# Nanobody swaps against a Vagococcus HotDog domain

The starting design is a 113-residue nanobody that lies across a strand and its neighbouring helices in the target, a HotDog ACOT-type domain-containing protein from Vagococcus. All structures and binding outcomes here are computed predictions, with no measured affinities behind them.

Target sequence: MQNEKKSKKFCRDSRTVQTHLVFPQDTNSHNTLYGGKLMSYIDSCAAITALRHTKKTVVTASTDRLNFLAPIPSNHALTLEAFVTGTGKKSMEIFVKVTGEDLFNNQRYLAATCFTTFVVVGDDLPSDYVIPEIKPETREEKLIAQNYQERKNNRLRDLTLEKEFLSDISLTSY

Starting nanobody: EVQLVESGGGVVQPGGSLRLSCVASRISISGRTIAWYRQTPGNQRDWLATISFSGLKTYADSVKGRFTVSRDNAKNTVYLQMNSLRPEDTALYYCRDLLLDYWGQGTLVTVSS

Predicted structure:
């Protein structure tokens, strides 16, 4: 019998790690990974983390603070690491860290970081369902989880400003 | 103002197919998560399918294998291809921008012999 209402889960319980080789078909004319392909990897890796944490159908609601810190050339590897960094009632924040690796020179570098928000959906979701809270363990997990509420508040403010901005956007093309 | 407009609804026989369109105005659907819902009278809107900002597609169990969501950035349109339609698929169908919580007006699908 699962006790989902009050359970807490360690960030490590849903942590997802994926490694890919960068192939030429996924690179631009400068032989570095397309940003769109990287975003696809991020979304997929985070989706697995969200599924592991909730065991419910989840969908991506948004991404924010996507920082492209370094390009990832062809024939390098990339490793994505994702873990839950905060939860609301039916939403969760997942941090994704992307590390590039120059395989021939044994060098690793931080290539990107991203926060994603996932929401639970589905036909059989109980009306009183609540996403399990997290238990951070490492210093990285604790630091990121500590600032979750501030990031959530900023996202809500930015959404309000975006709606106002969109009402003022000109549709006239030149 | 941002608008989502659904079209393509109509009357179809059981086993038939329909393709719904969700056309966005004043925003690009490129890089957005768009979801499809349906509603029968007196009931809550039921989630059916989502195409994420990165193109990841997710489906409710009730429609998996029969419905397909897709995106055409050039036409600023998200589609819902509905195959093997059943009488229980009769509903008002909506598209939704999940982040901004914009909804269309809906398009009616009726499946009857």

Numbering runs sequentially along each chain rather than following an antibody scheme. The nanobody's CDR2 meets the target helix bearing Met39 and Asp43, while its Trp47, Thr50, Thr58 and Thr33 rest on the target strand around Val59 and Thr60. CDR1, CDR3 and framework Val2 reach the target stretch from Leu159 to Leu171. Each candidate is made from the incumbent, the best design so far, and compared with it.

## 1. Tyr102Glu

Swapping CDR3 Tyr102 for glutamate sharply decreases predicted affinity. The tyrosine only grazes target Lys163. An acid might seem a natural partner for that lysine, but the candidate has no reliable docking position. So slight a contact does not explain the loss, although the ring may help support its own loop.

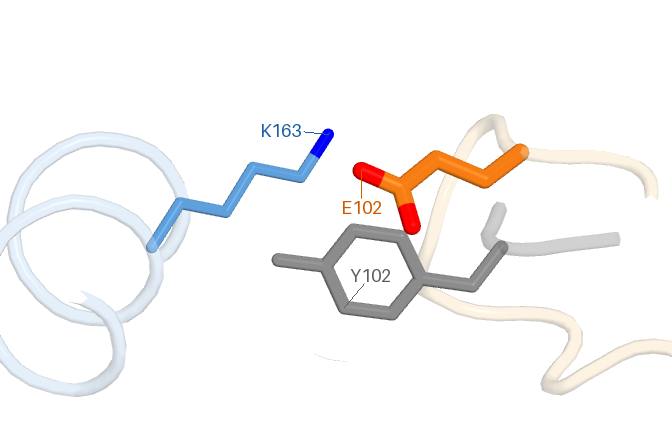
Tyr102Glu, overlaid on the earlier pose, near target Lys163, with the old side chain gray, the new one orange and target residues blue. Only one of the repeated predictions is pictured each time, with dashes for its possible hydrogen bonds; the discussion ignores those that don't recur across predictions.

## 2. Leu56Phe and Leu98Ile

With Leu56Phe in CDR2 and Leu98Ile in CDR3, the candidate ranks far worse. Leu56 lies against target Asp43, and Leu98 brushes target Val59 and Thr60. Both swaps keep hydrophobic character but change shape, adding a ring or moving a branch nearer the backbone. No convincing complex emerges, and either could be responsible.

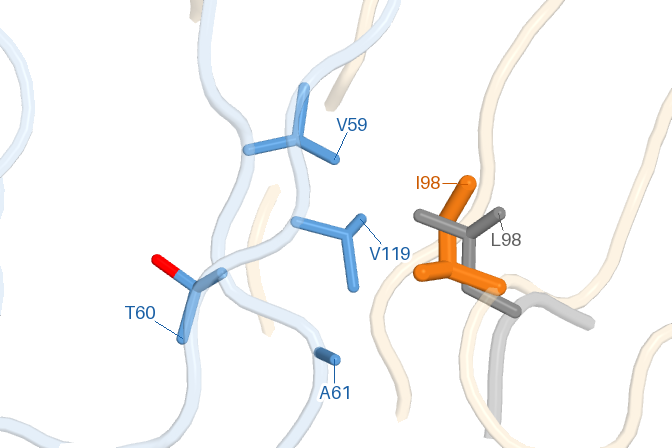
Leu98Ile beside target Val59, Thr60, Ala61 and Val119.

## 3. Phe53Thr and Leu99Phe

Pairing Phe53Thr in CDR2 with Leu99Phe in CDR3 makes the modelled interaction much weaker. The Phe53 ring spans target Met39, Asp43, Thr60 and Thr63, a surface threonine is probably too small to cover. Leu99 sits against target Ser62 and Leu159, where a rigid ring may fit poorly. The pose becomes uncertain, and the two effects cannot be separated.

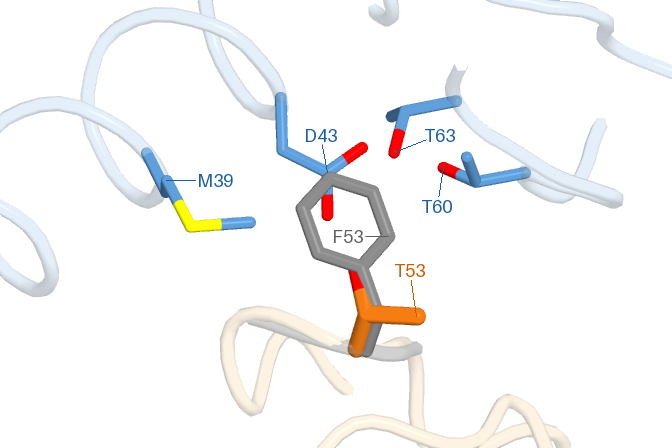
Phe53Thr, superimposed on the earlier pose, with target Met39, Asp43, Thr60 and Thr63.

## 4. Arg26Asp and Ser52Asn

The candidate carrying Arg26Asp in CDR1 and Ser52Asn in CDR2 is predicted to bind far worse. Arg26 hydrogen-bonds to the target backbone at Leu166 and Ile169 and leans on Leu171, while Ser52 hydrogen-bonds to target Asp43. Aspartate lacks arginine's reach and donor groups, and asparagine would shift serine's bonding geometry. Either change might explain why no dependable pose remains.

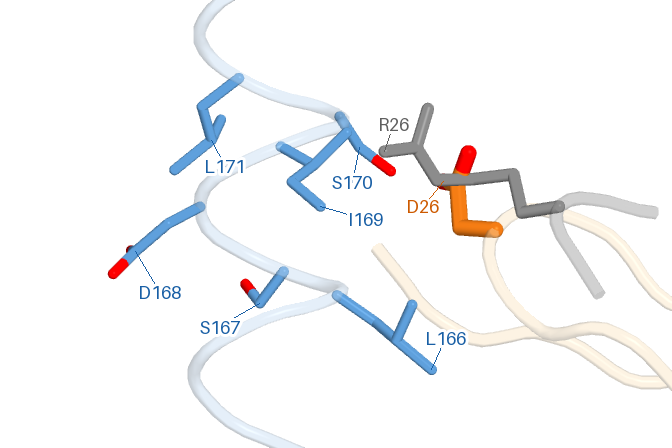
Arg26Asp beside the target stretch from Leu166 to Leu171.

## 5. Leu56Gln

Leu56Gln, alone in CDR2, ranks much lower. Leucine rests against target Asp43, and although glutamine could in principle hydrogen-bond there, the candidate cannot be placed with confidence. This single swap suggests that leucine's shape or nonpolar surface matters more than its modest contact implies.

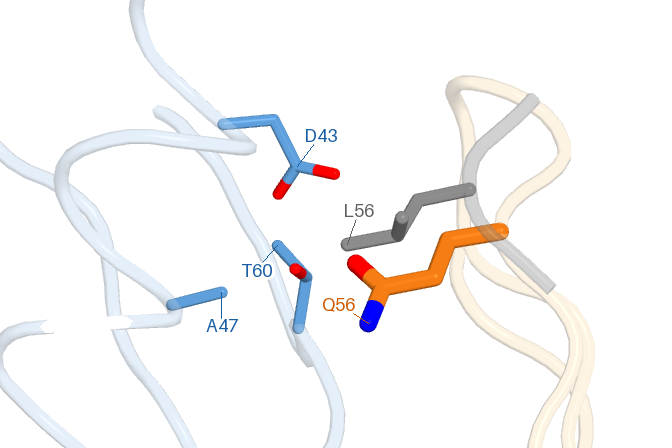
Leu56Gln near target Asp43, Ala47 and Thr60.

## 6. Ser54Ala and Leu99Glu

Combining Ser54Ala in CDR2 with Leu99Glu in CDR3 brings a large decrease in predicted affinity. Alanine lacks the hydroxyl that Ser54 offers to target Asp43. Glutamate replaces a leucine touching target Ser62 and Leu159 and would bring negative charge near target Glu162. Both are plausible costs, but the docking is too uncertain to show either.

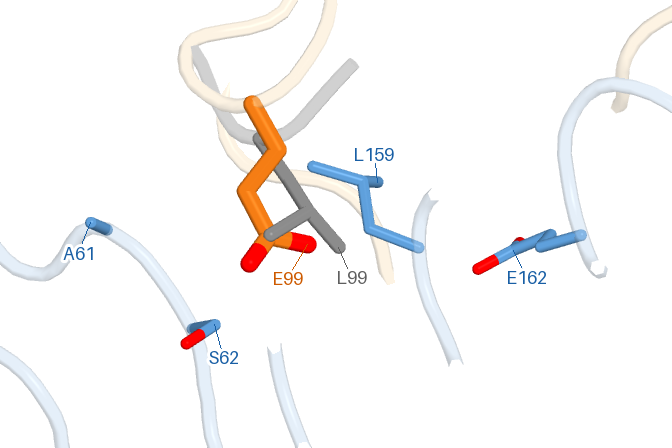
Leu99Glu, laid over the earlier pose, with target Ala61, Ser62, Leu159 and Glu162.

## 7. Thr33Asn

Thr33Asn in CDR1 ranks better. Threonine touches target Thr60 and hydrogen-bonds to its backbone. Asparagine lies against both Thr60 and Ala61 and bonds to the Ala61 backbone instead, so its longer amide side chain seems a better match for this exposed strand. Nanobody Leu98 also gains contact with target Ala61, as does nanobody Tyr102 with target Lys163. This candidate becomes the incumbent.

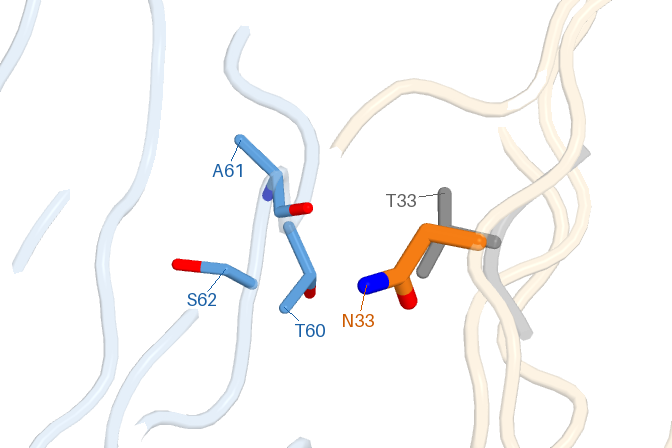
Thr33Asn against target Thr60, Ala61 and Ser62.

## 8. Leu98Tyr and Leu99Arg

When Leu98Tyr and Leu99Arg enter CDR3 together, the modelled interaction gets far weaker. In the incumbent, Leu98 meets target Ala61, and Leu99 meets target Ser62 and Leu159. The swaps put a bulky ring and a long, charged side chain next to each other. With no trustworthy pose, this candidate alone cannot show which is poorly tolerated.

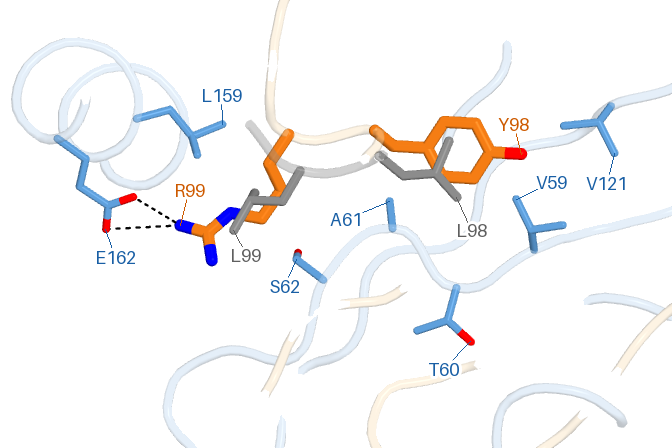
Leu98Tyr and Leu99Arg with target Val59 to Ser62, Val121, Leu159 and Glu162.

## 9. Leu56Phe and Thr58Lys

Leu56Phe with Thr58Lys, both in CDR2, ranks far lower. Leu56 now only skims target Asp43 and Ala47, while Thr58 sits on target Val59. A long, charged lysine seems ill suited to that nonpolar contact, but Phe56 also appears in candidate 2, which likewise lacks a settled pose. Both swaps remain suspects.

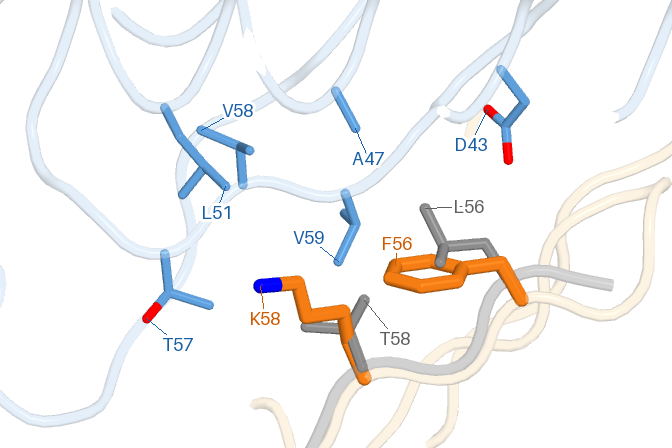
Leu56Phe and Thr58Lys near target Asp43, Ala47, Leu51 and Thr57 to Val59.

## 10. Asn33Thr and Ser54Asp

With Asn33Thr in CDR1 and Ser54Asp in CDR2, predicted affinity decreases steeply. The first swap removes the asparagine bonded to the target's Ala61 backbone. The second replaces a serine that touches target Ser40 and hydrogen-bonds to Asp43. The result is simply the starting design plus Ser54Asp, yet it has no reliable pose, which points to repulsion between the new aspartate and target Asp43.

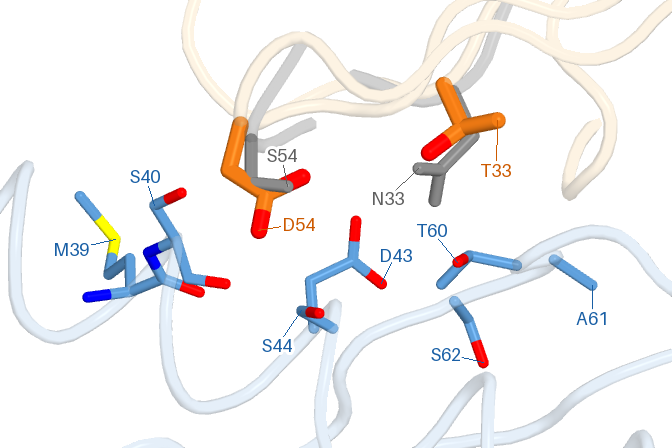
Asn33Thr and Ser54Asp, overlaid on the earlier pose, with target Met39, Ser40, Asp43, Ser44 and Thr60 to Ser62.

## 11. Gly55Asp and Leu98Tyr

Gly55Asp in CDR2 plus Leu98Tyr in CDR3 is predicted to bind much worse. Neither residue at nanobody position 55 holds a lasting target contact. Tyr98 keeps leucine's contact with target Ala61 and adds Val59, but neighbouring Leu99 loses target Ser62. The ring may be displacing CDR3, a reading consistent with candidate 8, though the swap is not isolated in either.

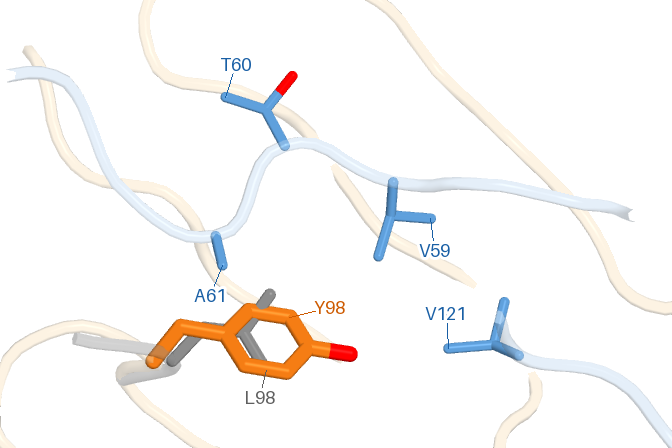
Leu98Tyr beside target Val59, Thr60, Ala61 and Val121.

## 12. Arg32Leu and Leu99Arg

Arg32Leu in CDR1 together with Leu99Arg in CDR3 increases predicted affinity. Arg32 forms a salt bridge with target Glu162 in the starting design but has no stable contact in the incumbent, and Leu32 has none either. Arg99 keeps the contact with target Ser62, gives up Leu159, and gains a salt bridge to Glu162 and a main-chain hydrogen bond with Ala61. Nanobody Leu56 also picks up target Ser44.

The charge pairing is a plausible source of the gain, although removing the other arginine may contribute. The result also makes Tyr98 the likelier problem in candidate 8. Both swaps carry forward.

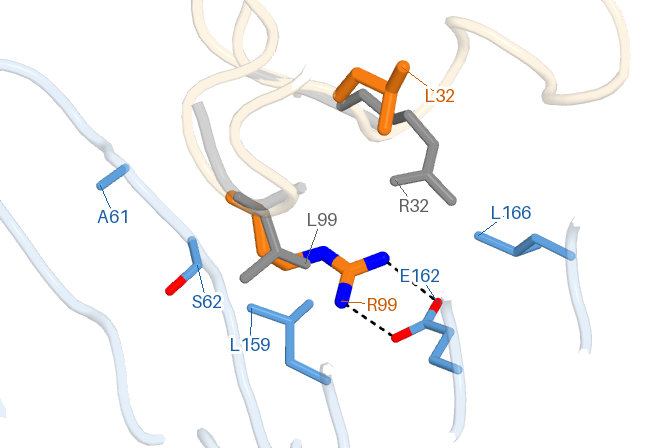
Arg32Leu and Leu99Arg with target Ala61, Ser62, Leu159, Glu162 and Leu166.

## 13. Leu56Ala and Leu100Met

The pair Leu56Ala in CDR2 and Leu100Met in CDR3 ranks far worse. Leu56 covers target Asp43 and Ser44. Leu100 nestles against target Leu159, Glu162 and Lys163, and its backbone hydrogen-bonds to that lysine. Alanine removes nonpolar surface and methionine trades a branched shape for a flexible one, so either could underlie the loss of a well-defined pose.

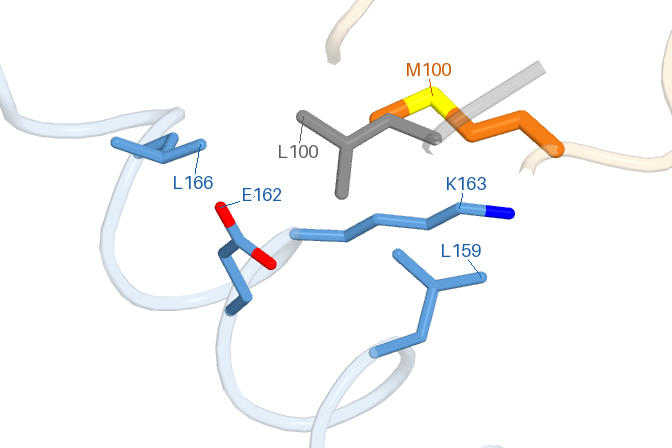
Leu100Met against target Leu159, Glu162, Lys163 and Leu166.

## 14. Asn33Asp and Thr58Asn

Under Asn33Asp in CDR1 and Thr58Asn in CDR2, the modelled interaction weakens greatly. Asn33 touches target Thr60 and bonds to the Ala61 backbone. Aspartate has nearly the same shape, but is charged and cannot donate a side-chain hydrogen bond. Asn58 lacks the threonine methyl group that may suit target Val59. The complex is too uncertain to apportion the loss.

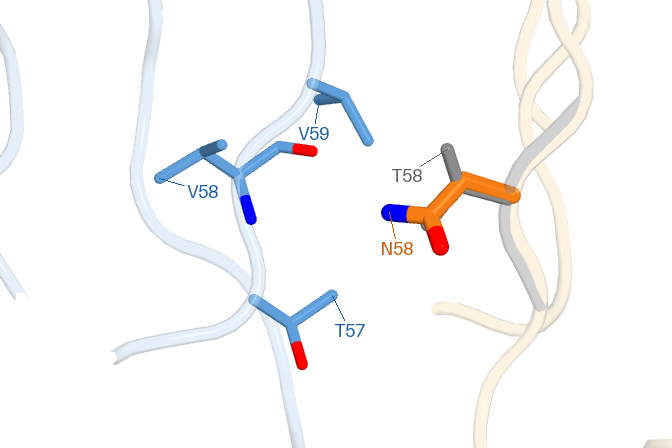
Thr58Asn, superimposed on the earlier pose, beside target Thr57, Val58 and Val59.

## 15. Thr50Ser and Gly55Asp

Thr50Ser and Gly55Asp, both in CDR2, give a candidate that ranks higher. Serine keeps threonine's contact with target Val59, and position 55 still makes no persistent contact. Nanobody Phe53 regains target Thr63, while Leu56 loses target Ser44. A small adjustment of the loop is possible, but the contacts do not clearly explain the gain or credit either swap. Both join the incumbent, and tolerance of Asp55 here casts further suspicion on Tyr98 in candidate 11.

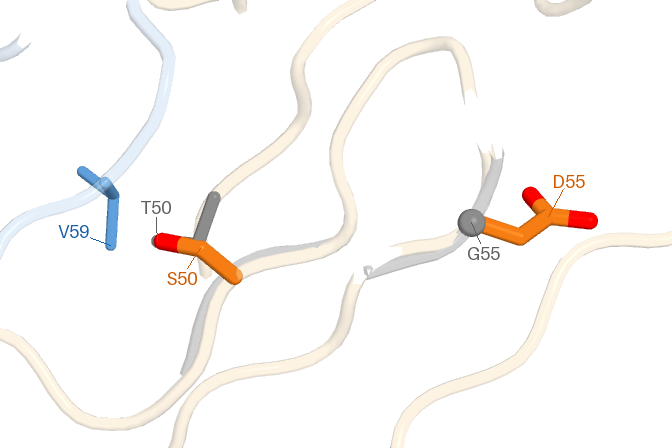
Thr50Ser and Gly55Asp with target Val59.

## 16. Leu56Lys and Arg99Tyr

Leu56Lys in CDR2 with Arg99Tyr in CDR3 is predicted to bind far worse. In the incumbent, Leu56 lightly touches target Asp43 and Ala47, and Arg99 lies against target Ser62 and Leu159 while pairing with Glu162. Tyrosine cannot form that salt bridge, and nothing indicates that lysine compensates at Asp43. No credible pose is left to tell the two swaps apart.

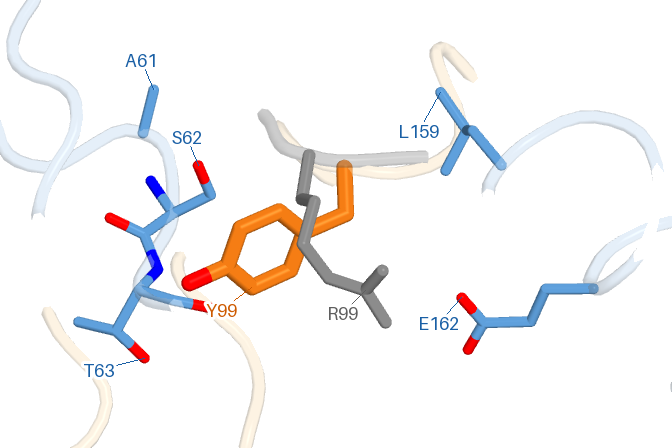
Arg99Tyr, laid over the earlier pose, with target Ala61, Ser62, Thr63, Leu159 and Glu162.

## 17. Ile27Pro and Leu98Trp

With Ile27Pro in CDR1 and Leu98Trp in CDR3, the candidate ranks lower. Proline loses isoleucine's hydrophobic contact with target Leu166. Tryptophan extends leucine's contact with target Ala61 to Val59, Val119 and Val121, but the wider footprint brings no net benefit. The lost contact, proline's backbone constraint or the ring's bulk could each contribute, and the incumbent stays.

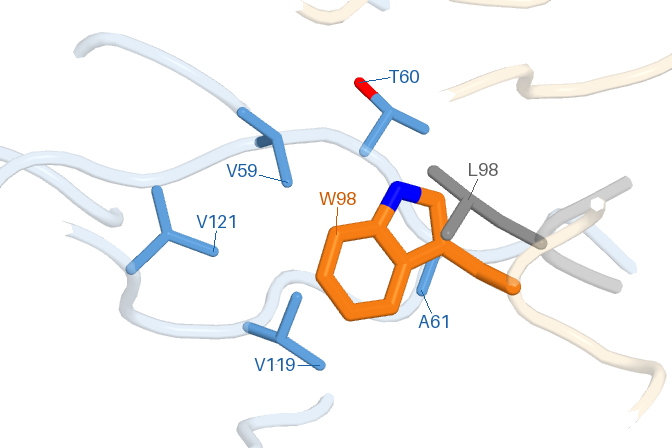
Leu98Trp among target Val59, Thr60, Ala61, Val119 and Val121.

## What the predictions favor

The best design is candidate 15, which carries Arg32Leu, Thr33Asn, Thr50Ser, Gly55Asp and Leu99Arg. It ranks far better than the start and has a confidently modelled interface.

Final nanobody: EVQLVESGGGVVQPGGSLRLSCVASRISISGLNIAWYRQTPGNQRDWLASISFSDLKTYADSVKGRFTVSRDNAKNTVYLQMNSLRPEDTALYYCRDLRLDYWGQGTLVTVSS

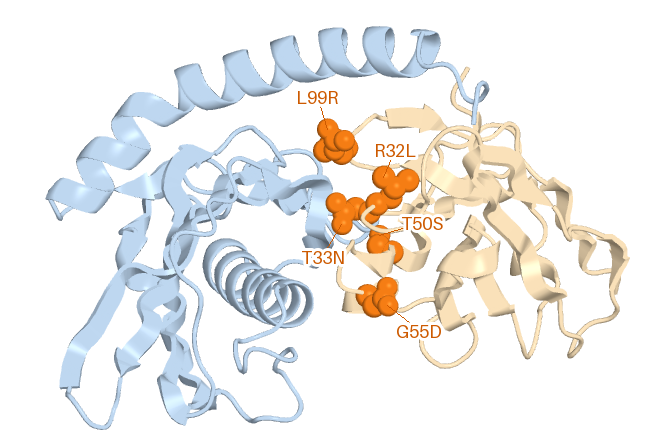
The final complex, with the target pale blue, the nanobody pale orange and the side chains that differ from the start as orange spheres.

Along the target strand, the predictions favor asparagine at nanobody position 33, bonding to the Ala61 backbone, the only gain traced to a single swap. Target Val59 is covered by the nanobody's Trp47 and compact Ser50 and Thr58, with Leu98 nearby on target Ala61.

Around target Asp43, the favored arrangement is small hydroxyl donors at nanobody positions 52 and 54, an aromatic Phe53 bridging helix and strand, and leucine at 56. Every candidate replacing that leucine ranks far worse, though only glutamine is tested alone.

On the other flank, the models favor nanobody Arg99 paired with target Glu162, and Leu100 and Tyr102 against target Lys163. The nanobody's Val2 and Ile27 supply nonpolar surface for target Leu166, while its Arg26 bonds to the target backbone at Leu166 and Ile169.

The clearest things to avoid are glutamate at nanobody position 102, glutamine at 56 and aspartate at 54. Evidence from paired swaps also argues, less firmly, against aromatic rings at 98 or 99 and acids at 26, 33 or 99.